# Fitting a nanobody to a strand of argininosuccinate lyase

The edge of a β-strand poses a double chemical problem: its backbone needs hydrogen-bond partners in the right geometry, while the side chains around it need a complementary surface. This site, on a bacterial protein annotated as argininosuccinate lyase, set such a strand among aromatic, aliphatic and acidic residues.

Target sequence: MRVFGKIALAAVFMSLSAQAVAEDLEFLLGNETGVEIVGFYVSHPGTGSWEENLLEGDVLPSPGEVTVTIADGRDNCEYDIRTEFADGEFFEDYNLDLCELGAYVFQ

Starting nanobody: QVQLQESGGGLVQAGGSLRLSCVASGRNSNPNKIVWFRQAPGKERKFVAAIQGGILMYAESVKGRFTISRDNAKNTVHLQMNSLKPEDTAVYYCHSYDPKLLEDYWGKGTQVTVSS

Co-folded model of the target and the binder:
């Protein structure tokens, strides 16, 4: 009776449940500029590249707002942010503390 | 060097409002980013709100109740605080970082007390 397969499956299941308890980061992205936001990226510092566009195929109209949720299961607070507008302008913030942020508004 | 001076604190009943001001003065006294922090007795200093160019930032605990704004002509940043709660009681500080000089500037703080 040496079937530890039971424990491996249970351990993996419990590990996933523990990761689901990890705190998500959440904040409001606001647009009051008069120009649509067409891209919004949140990436880990030092990666050297932007990750996925969190708006995907959607845009954030002006005026408009959307709740952003970061659920990567990590415990770091600092992220890099890139915001892209329909007129070709963009803004980047580096090492922004998202653990305390409630709202991030362009105007 | 930049000098920051807060004003507008005081005692107010819960549900009331206060308007804080942060006036920047000194040489080159137009910092791009101003951040409000607050510190309750025995607690760590906490982020409240920031303004940088056309970007406004708010802590979760104050979003929808506090509004930050800037009057560039007067080198003044305002924090309009509405729907105040006893947990908003703290000393409020404004802060600026000069990336060119790698220096932080802090005001002396203004006391806000919200009574129940």
């Amino acid at each position: 009776m040496r079937v530890f397969g039971k424990i491996a499956l249970a351990a993996v299941f419990m590990s996933l449940s523990a990761q689901a308890v990890a705190e998500d980061l959440e904040f409001l992205l606001g647009n009051e500029t008069g120009v649509e936001i067409v891209g919004f990226y949140v990436s880990h510092p030092g990666t050297g590249s932007w990750e996925e566009n969190l708006l995907e195929g959607d845009v954030l109209p002006s005026p408009g707002e959307v709740t952003v949720t970061i659920a990567d299961g990590r415990d770091n607070c600092e992220y890099d942010i890139r915001t892209e507008f329909a007129d070709g302008e963009f803004f980047e913030d580096y090492n922004l503390d998202l653990c305390e942020l409630g709202a991030y508004v362009f105007q | 060097q930049v000098q920051l001076q807060e004003s507008g604190g005081g005692l107010v009943q819960a549900g009331g409002s206060l308007r804080l001001s942060c006036v920047a003065s000194g040489r080159n006294s137009n910092p791009n980013k101003i951040v409000w922090f607050r510190q309750a007795p025995g607690k760590e200093r906490k982020f409240v709100a920031a303004i940088q160019g056309g970007i406004l930032m708010y802590a979760e605990s104050v979003k929808g109740r506090f509004t930050i704004s800037r009057d560039n002509a007067k080198n003044t940043v305002h924090l309009q605080m509405n729907s105040l709660k006893p947990e908003d009681t703290a000393v409020y500080y404004c802060h600026s970082y000069d990336p060119k000089l790698l220096e932080d500037y802090w005001g002396k703080g203004t006391q806000v007390t919200v009574s129940s």

Numbering runs sequentially along each chain, without an antibody numbering scheme. Every structure and effect described here came from computational prediction, not measurement.

At the start, the binder's second complementarity-determining region (CDR2) lay along the strand. Binder Gly54, Leu56 and Tyr58 made backbone hydrogen bonds to target Gln107, Val105 and the Gly102–Ala103 pair, respectively. Between them, binder Ile55 rested against target Tyr104 and Phe106, and binder Met57 against target Leu96, Leu101 and Tyr104. Framework Lys63 touched target Gly102 and Ala103. All substitutions below were in the binder.

## Leucine 56 to methionine and alanine 59 to valine

With these substitutions, the binder ended up with worse predicted binding than the starting design. Leu56 had lain against target Gln107, while Ala59 had grazed target Glu100 and Gly102. The mutant could not be placed reliably, and neither substitution could be blamed alone.

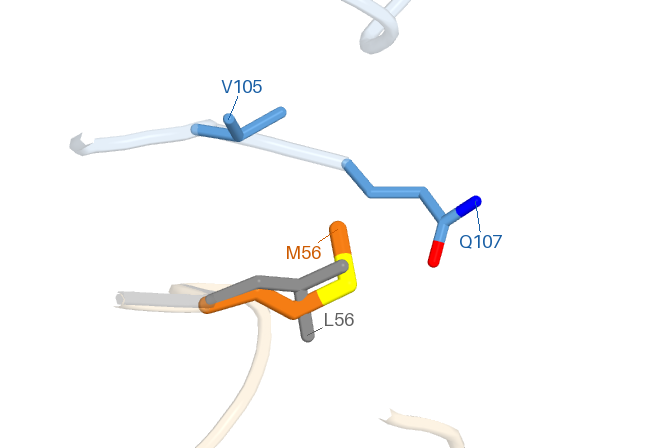
Leucine 56 to methionine, with the old side chain gray, the new one orange, and target Val105 and Gln107 blue. Each close-up shows one of several predicted models, with close polar atoms joined by dashes; a bond that most other predictions lack is treated as absent in the text.

## Leucine 56 to tryptophan

Between tryptophan 56 and the running best, the predicted advantage went to the running best. No dependable arrangement replaced leucine's contacts with target Val105 and Gln107. The bulky indole may have been hard to accommodate beside the paired strands.

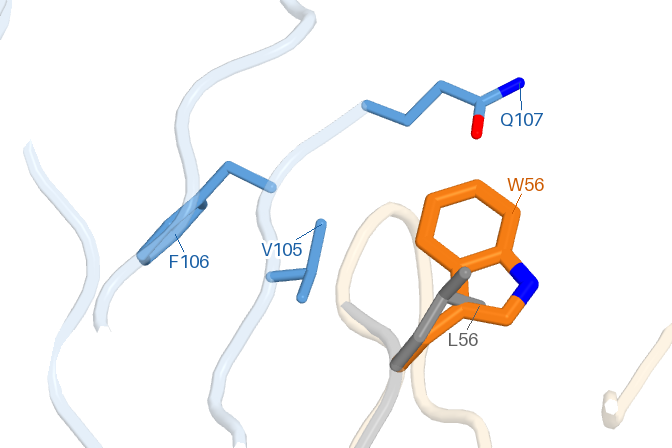
Leucine 56 to tryptophan, beside target Val105, Phe106 and Gln107.

## Alanine 59 to asparagine

Asparagine 59 appeared to have little effect on predicted binding. It turned alanine's glancing contact with target Glu100 into a hydrogen bond, and binder Lys46 gained a salt bridge to the same glutamate. The cost of stripping water from these groups may have offset the gains, and the starting design stayed.

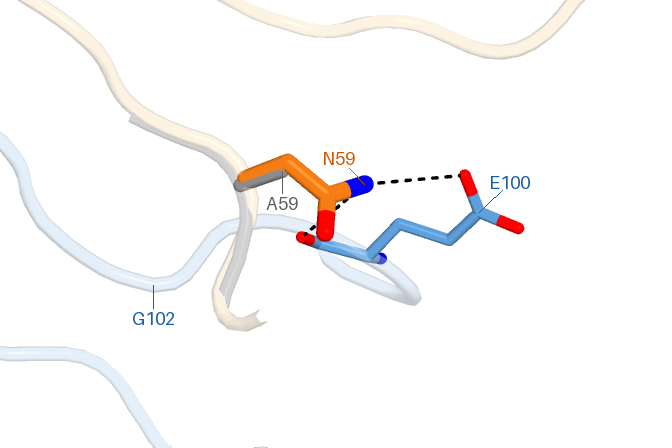
Alanine 59 to asparagine, near target Glu100 and Gly102.

## Leucine 56 to phenylalanine

Against the running best, phenylalanine 56 was predicted to make a better binder. Like leucine, it bonded to the backbone of target Val105 and leaned on Gln107. A flat ring may have fitted the glutamine better, although the unchanged contacts did not establish this. The mutant became the running best.

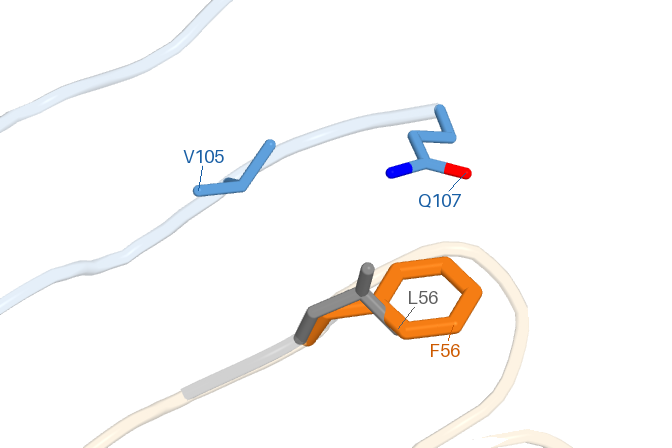
Leucine 56 to phenylalanine, beside target Val105 and Gln107.

## Alanine 59 to lysine

The computed consequence of lysine 59 was weakened binding. Where alanine had only brushed target Glu100, lysine formed a salt bridge, but the running best's backbone hydrogen bond between binder Glu60 and target Glu100 disappeared. Pairing the charges may have pulled the backbone out of position.

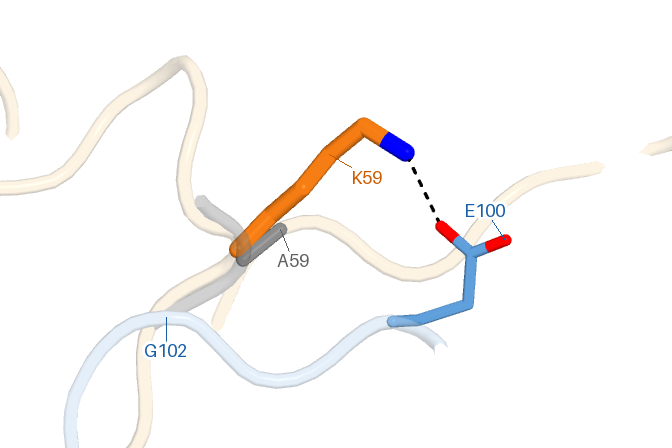
Alanine 59 to lysine, near target Glu100 and Gly102.

## Isoleucine 55 to valine

As for valine 55, the binder ended up binding better in the prediction. Valine kept isoleucine's contacts with target Tyr104 and Phe106 and added Phe91, which binder Gln52 now also touched. Being one carbon smaller but still β-branched, it perhaps let the loop settle closer to this aromatic cluster. It was carried forward alongside Phe56.

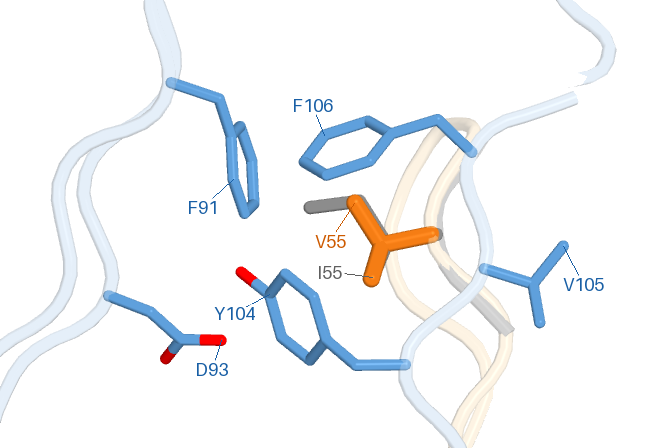
Isoleucine 55 to valine, among target Phe91, Asp93, Tyr104, Val105 and Phe106.

## Methionine 57 to tryptophan

Comparing tryptophan 57 with the running best gave the running best a large predicted advantage. Methionine had rested on target Tyr104, whereas the mutant found no convincing placement. A rigid double ring probably could not fit where a flexible chain had.

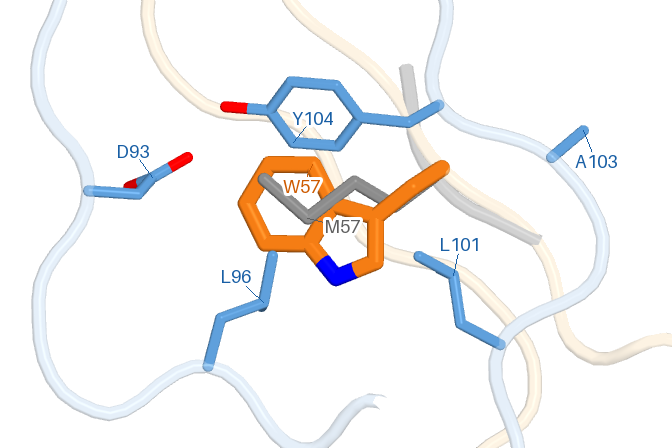
Methionine 57 to tryptophan, among target Asp93, Leu96, Leu101, Ala103 and Tyr104.

## Phenylalanine 56 to leucine and alanine 59 to serine

Together, these substitutions appeared to improve predicted binding. The restored leucine kept phenylalanine's contacts with target Val105 and Gln107, and serine, like alanine, only skimmed target Glu100 and Gly102. The contacts did not explain the gain, and neither substitution was tested alone in this background. Both joined Val55 in the running best.

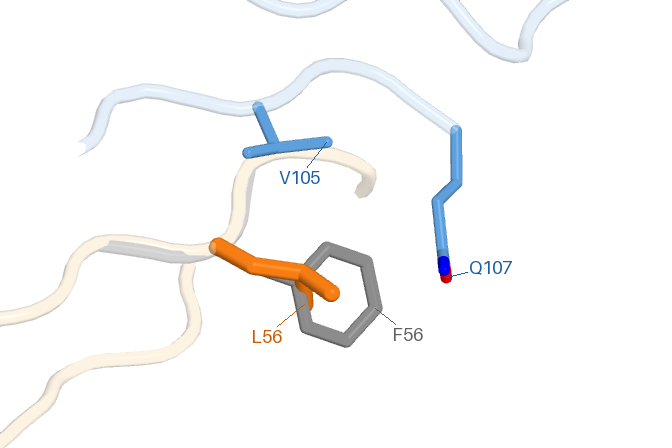
Phenylalanine 56 to leucine, beside target Val105 and Gln107.

## Tyrosine 58 to threonine

Against the running best, threonine 58 was predicted to leave a poorer binder. Tyrosine had made backbone hydrogen bonds with target Gly102 and Ala103 while covering Ala103. The mutant docked differently, with threonine bonding to the backbone of target Thr67. The ring had presumably helped hold the original alignment.

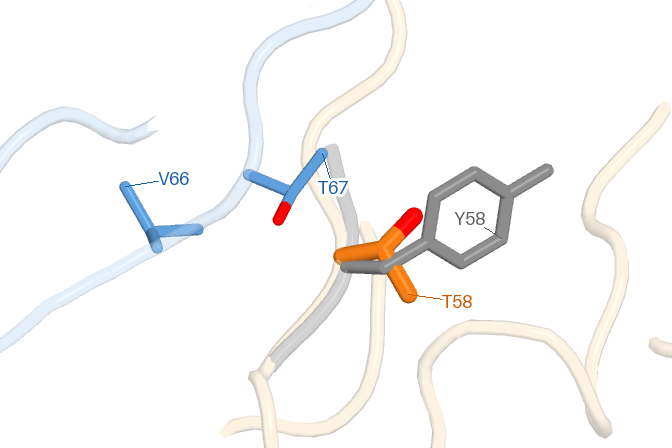
Tyrosine 58 to threonine, with the old binder laid onto the new pose near target Val66 and Thr67.

## Serine 59 to aspartate

The modelled consequence of aspartate 59 was greatly weakened binding. Serine had sat at the fringe of target Glu100 and Gly102, and the mutant had no trustworthy docked position. Repulsion from Glu100 was a plausible cause, since the similarly sized but neutral asparagine had been tolerated earlier.

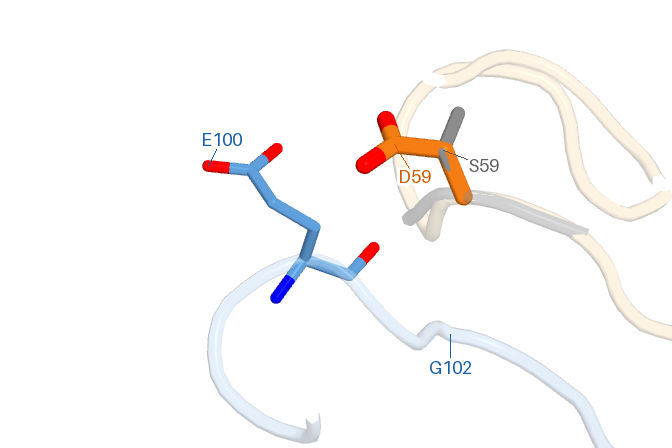
Serine 59 to aspartate, with the mutant laid onto the earlier design's pose near target Glu100 and Gly102.

## Leucine 56 to tyrosine

With tyrosine 56, predicted binding ended up worse. The backbone bond to target Val105 and the contact with Gln107 both persisted, leaving the loss unexplained. Tyrosine differs from the once-favored phenylalanine by just a hydroxyl, but the two were tried in different backgrounds.

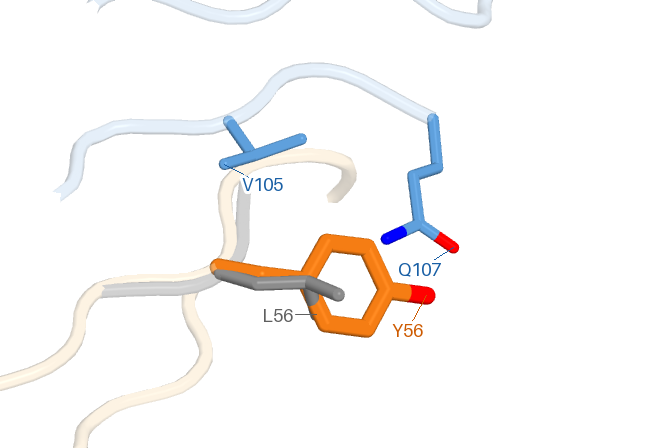
Leucine 56 to tyrosine, beside target Val105 and Gln107.

## Glycine 54 to aspartate

Aspartate 54 versus the running best was a tie in predicted binding. The backbone bond to target Gln107 survived, and binder Met57 picked up a contact with target Leu101. The position could evidently accept a side chain, but glycine was retained.

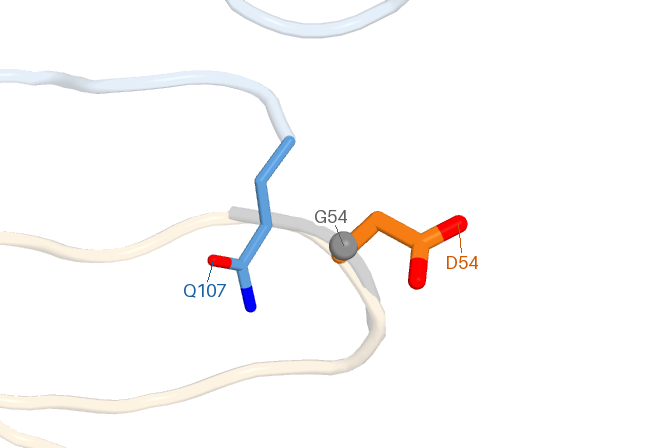
Glycine 54 to aspartate, beside target Gln107.

## Glycine 54 to valine

Valine 54 appeared to impair predicted binding severely. It kept the bond to target Gln107 and reached Phe91, while binder Met57 gained target Leu96 and Leu101. However, binder Glu60 lost its backbone bond to target Glu100, as in the lysine 59 mutant. Branching close to the backbone may have shifted the strand at a cost that extra packing could not repay.

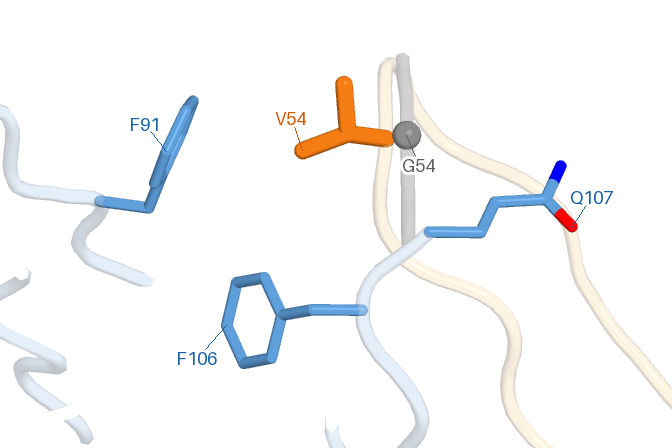
Glycine 54 to valine, among target Phe91, Phe106 and Gln107.

## Serine 59 to glutamine

Relative to the running best, glutamine 59 was predicted to give a poorer binder. Like serine, it made only marginal contact with target Glu100 and Gly102. The longer chain gained no partner, though the contacts offered no clear reason for the decline.

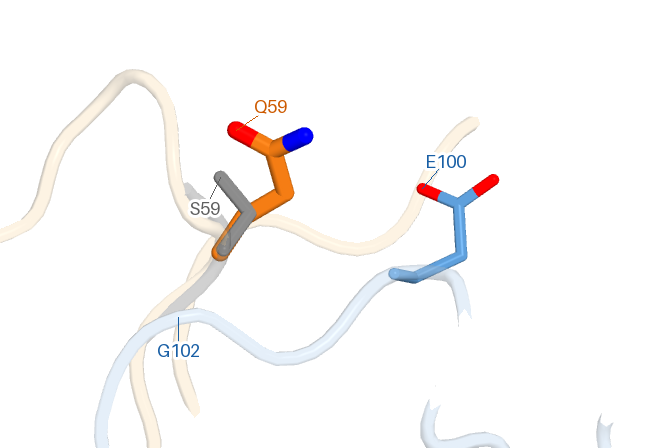
Serine 59 to glutamine, near target Glu100 and Gly102.

## Tyrosine 58 to serine

The predicted consequence of serine 58 was much weaker binding. Tyrosine's hold on target Gly102 and Ala103 gave way to an uncertain placement. Together with the threonine mutant, this suggested that a small hydroxyl-bearing residue could not replace the ring's packing.

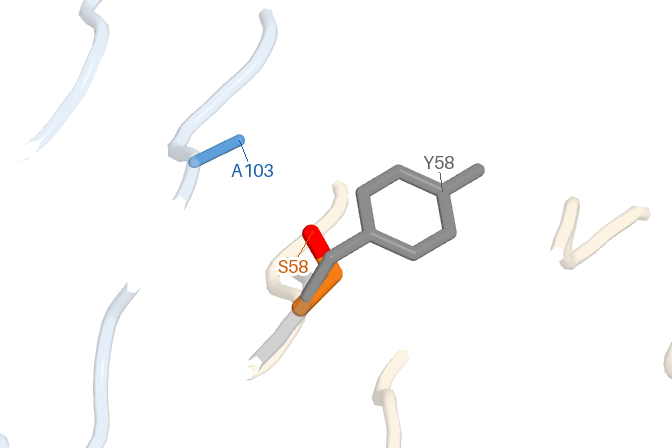
Tyrosine 58 to serine, with the mutant laid onto the earlier design's pose near target Ala103.

## Methionine 57 to valine

As for valine 57, the binder ended up with worse computed binding. Valine still touched target Tyr104, but binder Lys63 lost contact with target Ala103. Given the tryptophan result, methionine seemed to offer a useful combination of reach and flexibility.

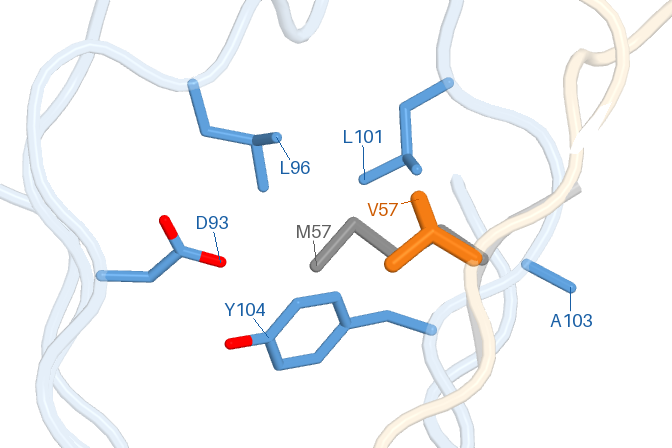
Methionine 57 to valine, among target Asp93, Leu96, Leu101, Ala103 and Tyr104.

## The final design: isoleucine 55 to valine and alanine 59 to serine

The best design overall differed from the start only by Val55 and Ser59, since position 56 had returned to leucine. It was predicted to bind far better than the starting nanobody, through a confidently modelled interface.

Final sequence: QVQLQESGGGLVQAGGSLRLSCVASGRNSNPNKIVWFRQAPGKERKFVAAIQGGVLMYSESVKGRFTISRDNAKNTVHLQMNSLKPEDTAVYYCHSYDPKLLEDYWGKGTQVTVSS

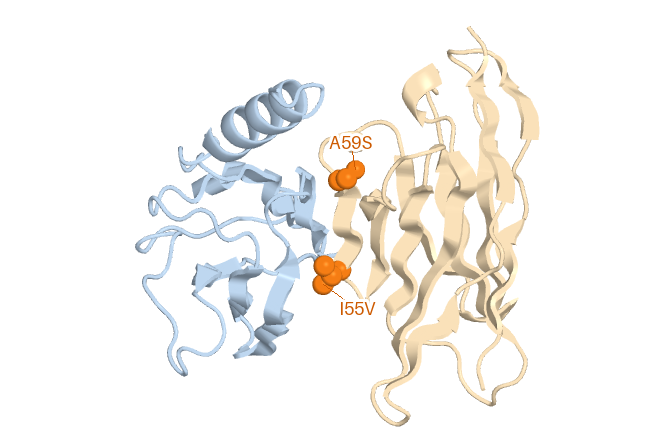
The whole final complex, with the target pale blue, the binder pale orange, and the side chains that differ from the start as orange spheres.

## What this target wanted from a binder

The predictions favored an intact ladder of backbone hydrogen bonds, running from binder positions 54, 56, 58 and 60 to target Gln107, Val105, Gly102–Ala103 and Glu100. Added contacts did not rescue either mutant that lost the Glu100 rung.

For packing, they favored a compact hydrophobic valine at binder position 55 against target Phe91, Tyr104 and Phe106, a flexible methionine at 57 against Tyr104, and an aromatic tyrosine at 58 over Ala103. Binder Gln52 and Lys63 supplied flanking contacts. Position 56 suited leucine or phenylalanine, 54 accepted glycine or aspartate, and 59 suited a fairly small, neutral residue.

The predictions argued against valine at 54, tryptophan or tyrosine at 56, tryptophan or valine at 57, small polar residues at 58, and long or charged side chains at 59, especially aspartate beside target Glu100.